Biochemist: What surface of the target, a YhcH/YjgK/YiaL family protein from the Tenebrionibacter/Tenebrionicola group, does this nanobody cover? Here are the starting sequences, numbered sequentially rather than by an antibody scheme.

Target: MIVGNILAPLHWLPVTVRQAIERFKVNKIRERPGGRYAIDGDRLFVLISDDMTEPREARLAEYHMHYLEIHIVLDGREGIAFSCHPAGHAGNNWLVENDVVFIAEGQQEKILILEPDDFAIFWPGEVYKPLCAVDEPARLRKAIIKMWVK

Nanobody: QVQLVESGGGLVQPGGSLRLSCAASGSISYYSIMGWYRQAPGKQRELVAHITRTWSAKYADSVKGRFTISRDNAKNTVYLQMNSLKPEDTAVYYCNEGRIVPRGGKVYLDEEYASWGQGTQVTVSS

Backbone model:
């Protein structure tokens, strides 16, 4: 997990992650309507979405097995709960074929508060709970850069 | 429960294309898996493709490379683009919202609360 701001120097990020953020900026994807925008087919793409945040207790935690996700707030504020503890064994979860595991109960959650241009990067296996309300449920515009990693 | 309405089916020649749409009457649950299934006469209903809200998609082997699932979350609509159609693709196509249920700290697909559309006929014939 890495937290930062897309307007700050990014030379310390892993090269592939830094390049993904730069391609997001250069292609002006942040200005586009809600939808999916491929940078490199299914291996690298951006989702633009408008969402409503919800109370943290109403959200499920999640992790992915193959996609790295870069969550970038574009407008509004997002709470993202996370755990520093490793994910448990997934078992025979049929959602694994969709590259997602949802967790109903998190343990020892910590909270990020992201403002516009802030980002949080989650590698495969890292547990987080997005779309948490900071104060009251509110509108949020965000980008998610999805990058396939093995 | 949302109501799902499919459209875009019809008669097409082999090698042709169709685009199916599935419109939901209300908001699709954030955690739902949206999918397309099909049933040919005398056969069991089979998965064609499904997709998460964050665009993790899976396809049946028989349609990979020819069909593409997509969704417009703002419009609560799921699409199936079908290219290079074959007679074997002839079936009634159904849209589905698969809801997940938390149980014992894990989550499962709840078939009991799944929503299904009425179906749309796709016929591939010369």
């Amino acid at each position: 997990m890495i937290v930062g701001n897309i307007l700050a120097p990014l030379h310390w990020l892993p090269v592939t992650v830094r390049q993904a953020i730069e391609r997001f900026k250069v292609n002006k994807i942040r200005e586009r309507p809600g939808g999916r925008y491929a940078i490199d087919g299914d291996r690298l793409f951006v989702l633009i979405s408008d969402d409503m945040t919800e109370p943290r207790e109403a959200r499920l935690a999640e992790y992915h097995m193959h996609y790295l996700e870069i969550h970038i707030v574009l407008d509004g504020r997002e709470g993202i709960a996370f755990s520093c503890h490793p994910a448990g064994h997934a078992g025979n979860n049929w959602l694994v074929e969709n590259d997602v595991v949802f967790i109903a109960e998190g343990q020892q959650e910590k909270i990020l508060i992201l403002e516009p241009d802030d980002f949080a990067i989650f590698w495969p296996g890292e547990v987080y709970k997005p779309l948490c309300a900071v104060d009251e449920p509110a509108r949020l515009r965000k980008a998610i850069i999805k990058m396939w990693v093995k | 429960q949302v109501q799902l309405v499919e459209s875009g089916g019809g008669l097409v020649q082999p090698g042709g294309s169709l685009r199916l749409s599935c419109a939901a009457s209300g908001s699709i649950s954030y955690y739902s898996i949206m999918g397309w299934y099909r049933q040919a006469p005398g056969k069991q209903r089979e998965l064609v493709a499904h997709i998460t809200r964050t665009w993790s998609a899976k396809y049946a082997d028989s349609v990979k490379g020819r069909f593409t699932i997509s969704r417009d979350n703002a419009k609560n609509t799921v699409y199936l683009q079908m290219n290079s159609l074959k007679p074997e693709d002839t079936a009634v196509y159904y849209c589905n919202e698969g809801r997940i249920v938390p149980r014992g700290g894990k989550v499962y697909l709840d078939e009991e609360y799944a929503s299904w559309g009425q179906g749309t006929q796709v016929t591939v014939s010369s």

Structural biologist: It covers strands bearing L47, D51, F102 and K146, a loop with R59 and L60, and a stretch where hydrophobic W94 and L95 precede polar E97 and N98. All three CDRs take part. Every structure and binding outcome here is a computational estimate, with nothing measured.

Biochemist: The first trial mutates the nanobody with I33→V/P102→S. What happens?

Structural biologist: It outperforms the start in silico and becomes the parent. In CDR1, the shorter valine gives up packing on the target's W94 and L95. In CDR3, serine only grazes the target's L60 and A104, while the binder's V107 gains contact with A104. Removing proline may let the loop settle, but neither mutation is tested alone.

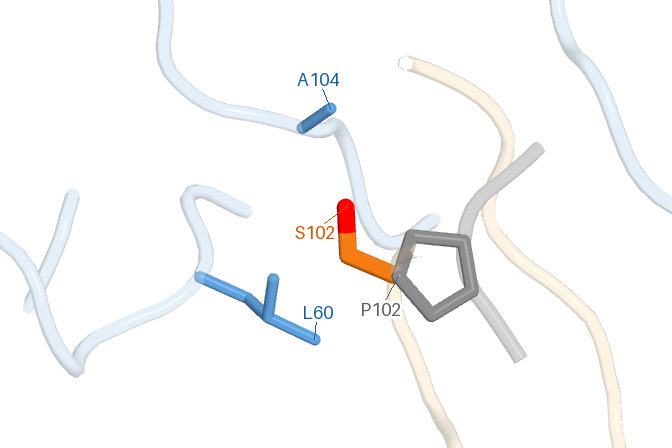
P102→S near the target's L60 and A104, with the old side chain gray, the new one orange and target residues blue. Throughout, dashed lines are the polar contacts of just the one model drawn; the description keeps to bonds found in a majority of the models.

Biochemist: And S56→G/A57→I, in CDR2?

Structural biologist: Computed binding goes up, so both are carried forward. Glycine loses serine's packing on the target's N98 and V100 but keeps a backbone hydrogen bond to N98. Isoleucine, like alanine, hardly reaches the target. These contacts don't explain the gain.

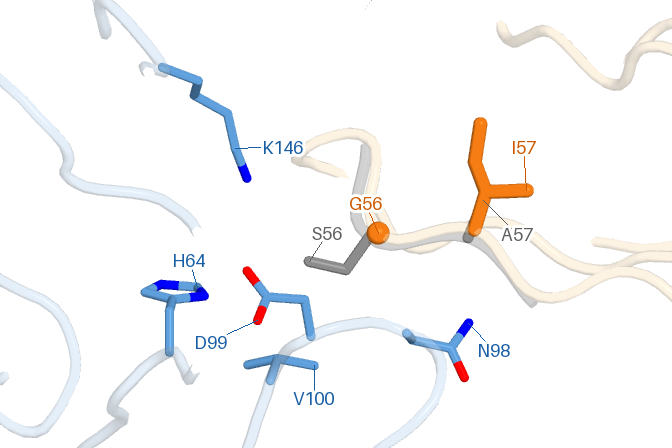
S56→G/A57→I beside the target's N98, D99 and V100.

Biochemist: What about Y30→F/K58→E?

Structural biologist: It falls far behind in the prediction, with no reliable binding pose. In the parent, Y30 rests on the target's R59 and L131, and K58 forms a salt bridge with the target's E97. Phenylalanine removes only a hydroxyl, whereas glutamate reverses a charge, making repulsion the likelier cause.

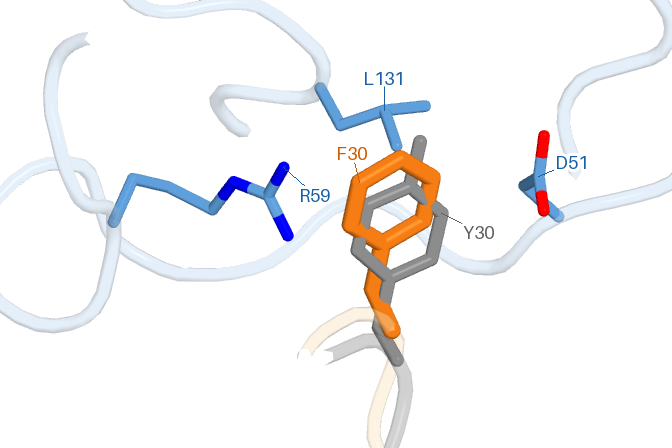
Y30→F with the target's D51, R59 and L131.

Biochemist: Next is G98→V/S102→K, in CDR3.

Structural biologist: This comes out ahead in the prediction and is the new parent. Binder position 98 makes no lasting contact either way. Lysine reaches further than serine, lying against the target's L60 and A104 and hydrogen bonding to the backbone of E57. The binder's V107 also picks up L60. Lysine's long stem and polar tip plausibly help, though valine could contribute indirectly.

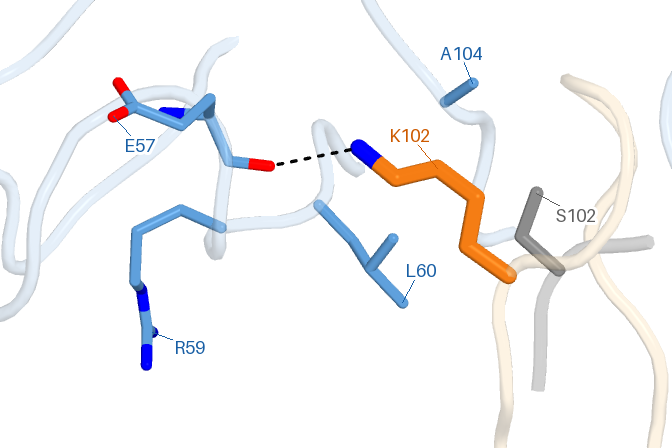
S102→K among the target's E57, R59, L60 and A104.

Biochemist: How does Y31→G/R53→S fare?

Structural biologist: Computed binding drops sharply, and the parent stays. Y31 packed on the target's R59, L60 and F102, hydrogen bonding to R59 and the L60 backbone. R53 formed a salt bridge with the target's D51. Neither small replacement holds a contact, and the pose shifts. Either loss could be responsible.

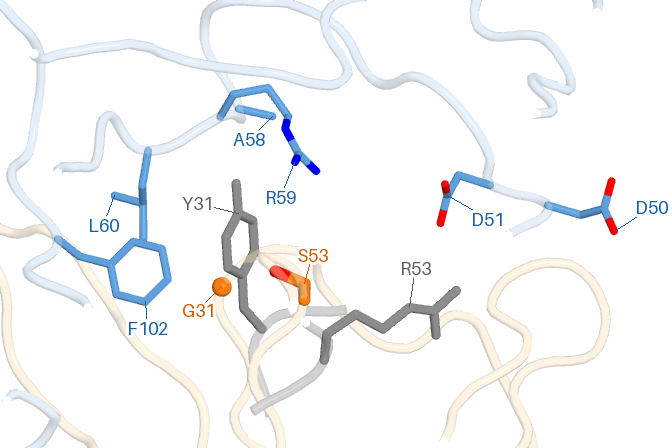
Y31→G/R53→S with the target's D51, R59, L60 and F102.

Biochemist: And W55→Y/I57→D?

Structural biologist: It underperforms badly in silico. Tryptophan covered the target's R36, F45 and L47, whereas tyrosine moves over to E62, V100 and F102. D57 gains a backbone hydrogen bond to the target's N98, but the binder's H50 and G56 lose their bonds to it, and T54 loses its bond to the target's K146. The larger ring may hold CDR2 in place.

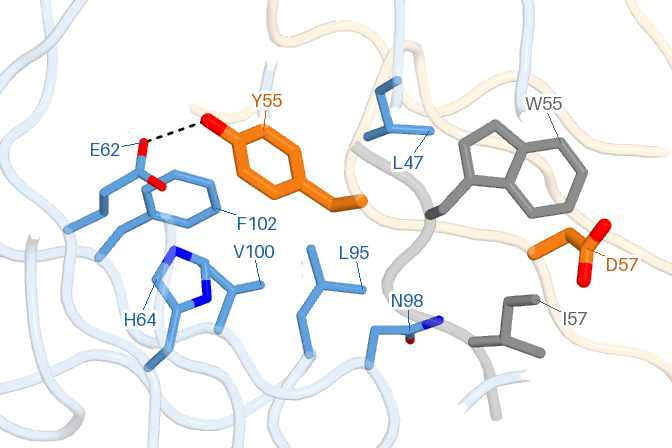
W55→Y/I57→D with the target's L47, E62, N98, V100 and F102.

Biochemist: What does Y31→H/V107→L do?

Structural biologist: Computed binding goes down steeply. Histidine still lies against the target's R59 and L60, but lacks tyrosine's hydrogen bond to R59 and its reach to F102. Leucine keeps most of valine's packing, dropping the target's I103 and adding a backbone bond to N92. The pose shifts and CDR2 loses contacts, perhaps because either side chain fits poorly.

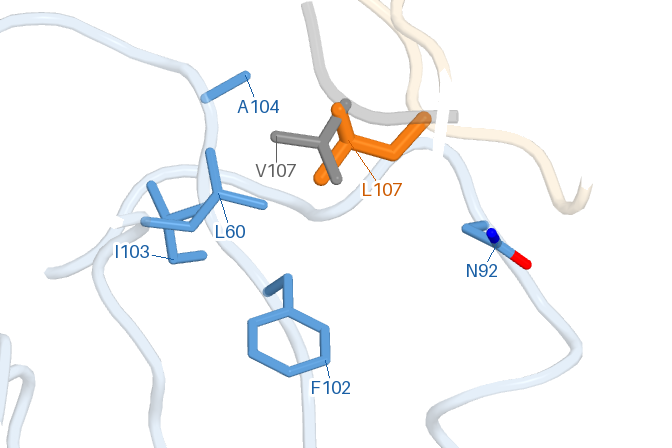
V107→L among the target's L60, N92, F102, I103 and A104.

Biochemist: Then T52→F/I57→H?

Structural biologist: The pair comes out far behind in the prediction. Both positions only brushed the target before. Now phenylalanine packs on the target's F102, and H57 makes a backbone bond to N98. However, the binder's W55 leaves the target's R36 and F45, and T54 releases K146. The added bulk seems to displace CDR2.

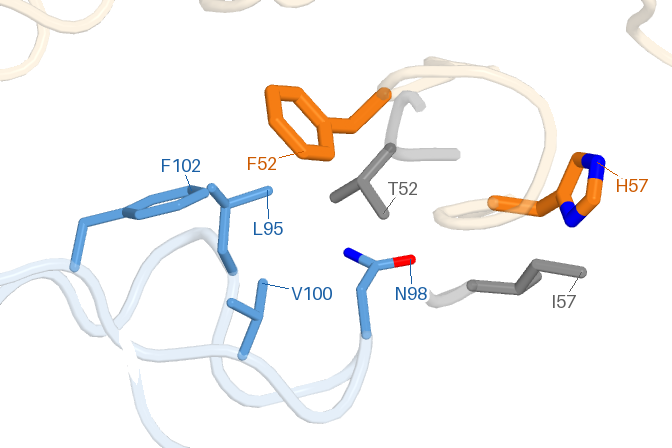
T52→F/I57→H near the target's L95, N98, V100 and F102.

Biochemist: What about H50→L/K58→H?

Structural biologist: It underperforms the parent in silico. Leucine cannot replace histidine's hydrogen bond to the target's N98. H58 still touches the target's E97, but a hydrogen bond replaces the salt bridge, as suits a mostly neutral side chain. Both changes could weaken the hold on this polar patch.

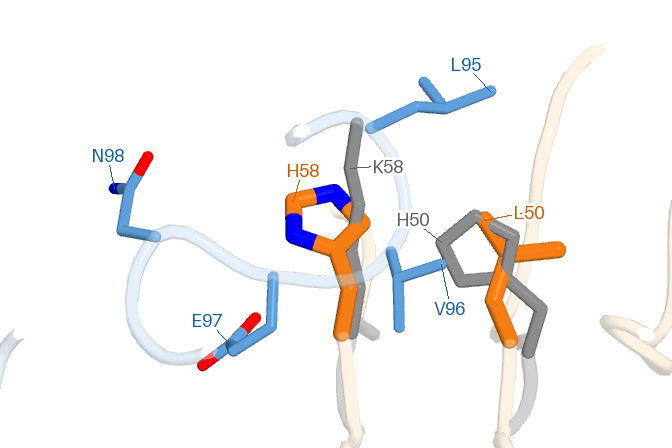
H50→L/K58→H beside the target's E97 and N98.

Biochemist: And I57→T/I100→W?

Structural biologist: Computed binding goes down. Position 57 stays peripheral. In CDR3, tryptophan keeps isoleucine's contact with the target's F102 but trades L95 for W94. Despite new CDR1 contacts, the binder's G56 and K102 lose their hydrogen bonds, so the big ring may unsettle the fit.

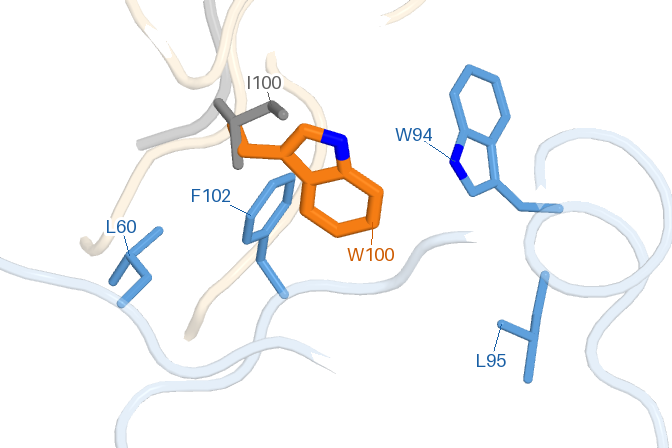
I100→W among the target's L60, W94, L95 and F102.

Biochemist: How about Y31→V/L109→F?

Structural biologist: This lands far behind the parent in the prediction. Phenylalanine sits on the target's W94, just as leucine did. Valine keeps packing on the target's L60 and F102 but loses both of tyrosine's hydrogen bonds, and T54 again releases the target's K146. Hydrophobic contact alone seems insufficient at position 31.

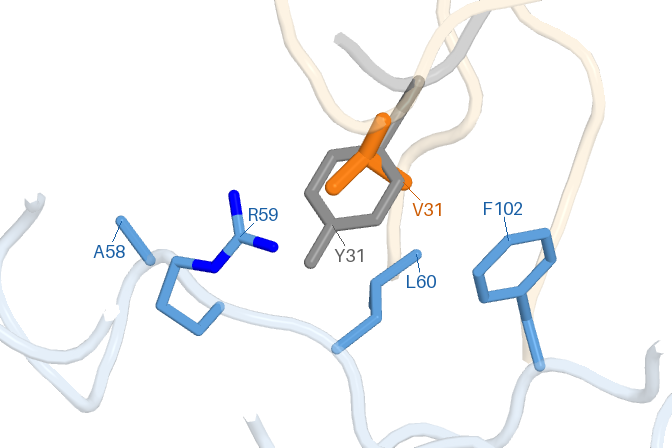
Y31→V with the target's R59, L60 and F102.

Biochemist: Next comes H50→K/I100→T.

Structural biologist: In silico, it underperforms. Lysine still meets the target's N98, now through packing and a backbone bond. Threonine only skims the target's L60 and F102, where isoleucine packed on L95 and F102, and the binder's K102 loses its hydrogen bond. A small polar side chain probably suits this greasy patch less well.

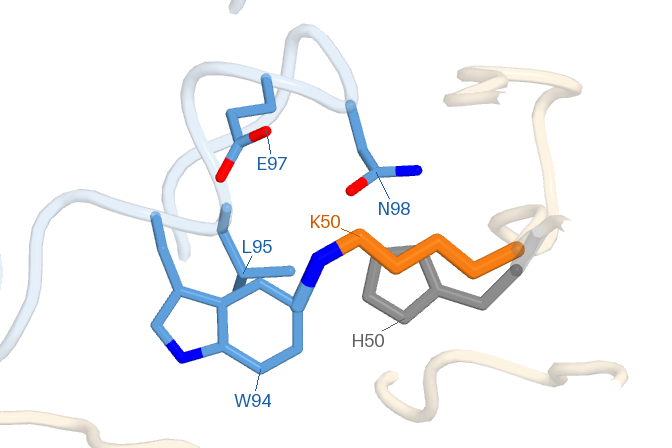
H50→K near the target's W94, L95, E97 and N98.

Biochemist: And V33→L/Y108→W?

Structural biologist: Computed binding is essentially unchanged, and the parent is retained. Leucine touches the target's L95, as valine does in this parent. Tryptophan makes lighter contact with the target's W94 than tyrosine did. The extra size brings no evident benefit.

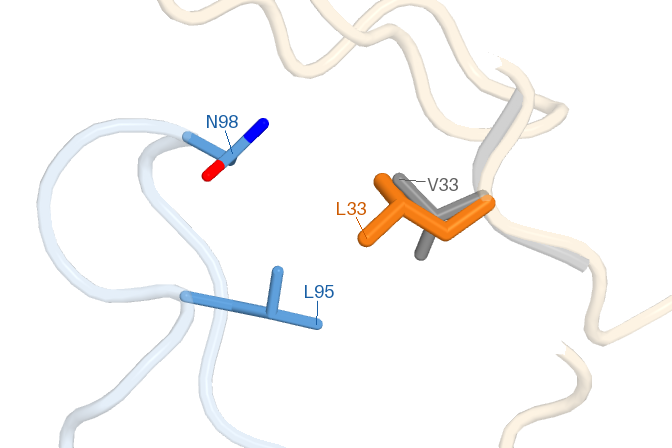
V33→L beside the target's L95 and N98.

Biochemist: What happens with G56→K/K58→E?

Structural biologist: It underperforms heavily in silico, and no dependable pose emerges. Lysine may crowd the spot where glycine bonded to the target's N98. Still, both variants carrying K58→E lose a reliable pose, which suggests that trading the salt bridge for repulsion from the target's E97 is costly.

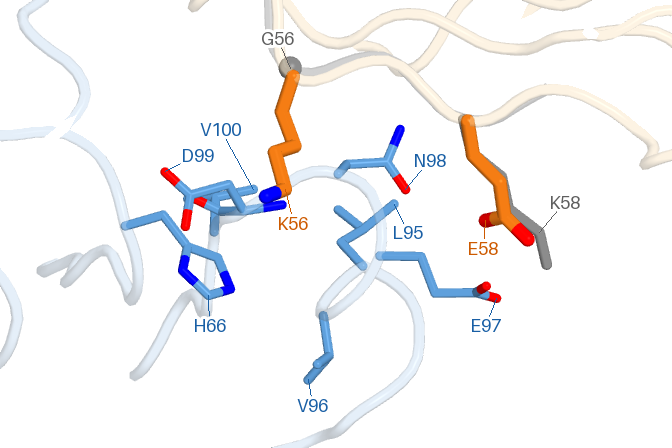
G56→K/K58→E laid onto the parent's pose, near the target's E97, N98 and D99.

Biochemist: And Y31→Q/T52→V?

Structural biologist: Computed binding goes down a long way. Glutamine keeps the bond to the target's L60 backbone but loses the R59 bond and F102 packing. Valine adds packing on the target's L95, N98 and F102, yet the binder's R53 leaves D51 for the target's E62, close to the like-charged R59. Every Y31 replacement fares much worse, which implicates the tyrosine, although each has a partner mutation.

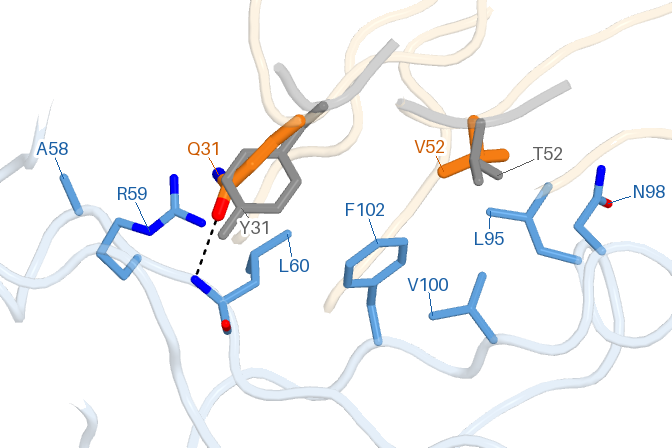
Y31→Q/T52→V with the target's R59, L60, L95, N98 and F102.

Biochemist: Which design is best overall?

Structural biologist: The one carrying I33→V/S56→G/A57→I/G98→V/P102→K. It comes out far ahead of the start in the prediction, with a confidently modelled interface.

Final sequence: QVQLVESGGGLVQPGGSLRLSCAASGSISYYSVMGWYRQAPGKQRELVAHITRTWGIKYADSVKGRFTISRDNAKNTVYLQMNSLKPEDTAVYYCNEVRIVKRGGKVYLDEEYASWGQGTQVTVSS

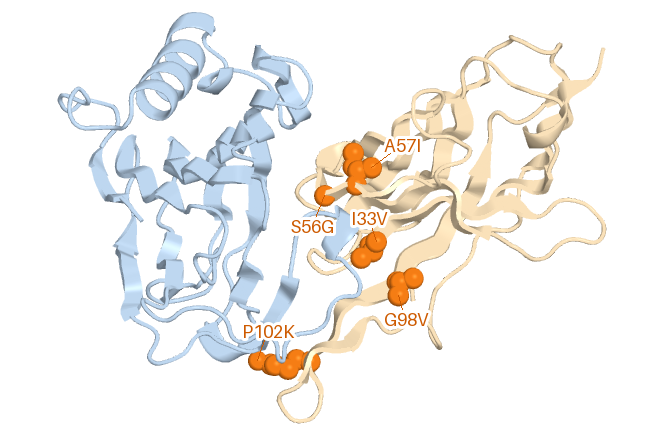
The final complex, with the target pale blue, the binder pale orange and side chains that differ from the start as orange spheres.

Biochemist: So what does this target want from a binder?

Structural biologist: The predictions favor tyrosine at binder position 31, packing and hydrogen bonding at the target's R59 and L60, and tryptophan at 55, over the target's R36, F45 and L47. They favor positive K58 and R53 opposite the target's E97 and D51, with H50 and G56 bonding to its N98. In CDR3, they favor medium-sized aliphatic I100 and V107 on the target's F102, a long lysine at 102 across its L60 and A104, and hydrophobic side chains at 108 and 109 against its W94.

They argue against an acid at 58, bulk at 52, a much larger or more polar residue at 100, and changes that pull the binder's T54 backbone off the target's K146. Since mutations come in pairs, these preferences are inferences, but new contacts repeatedly fail to compensate for disturbing the existing ones.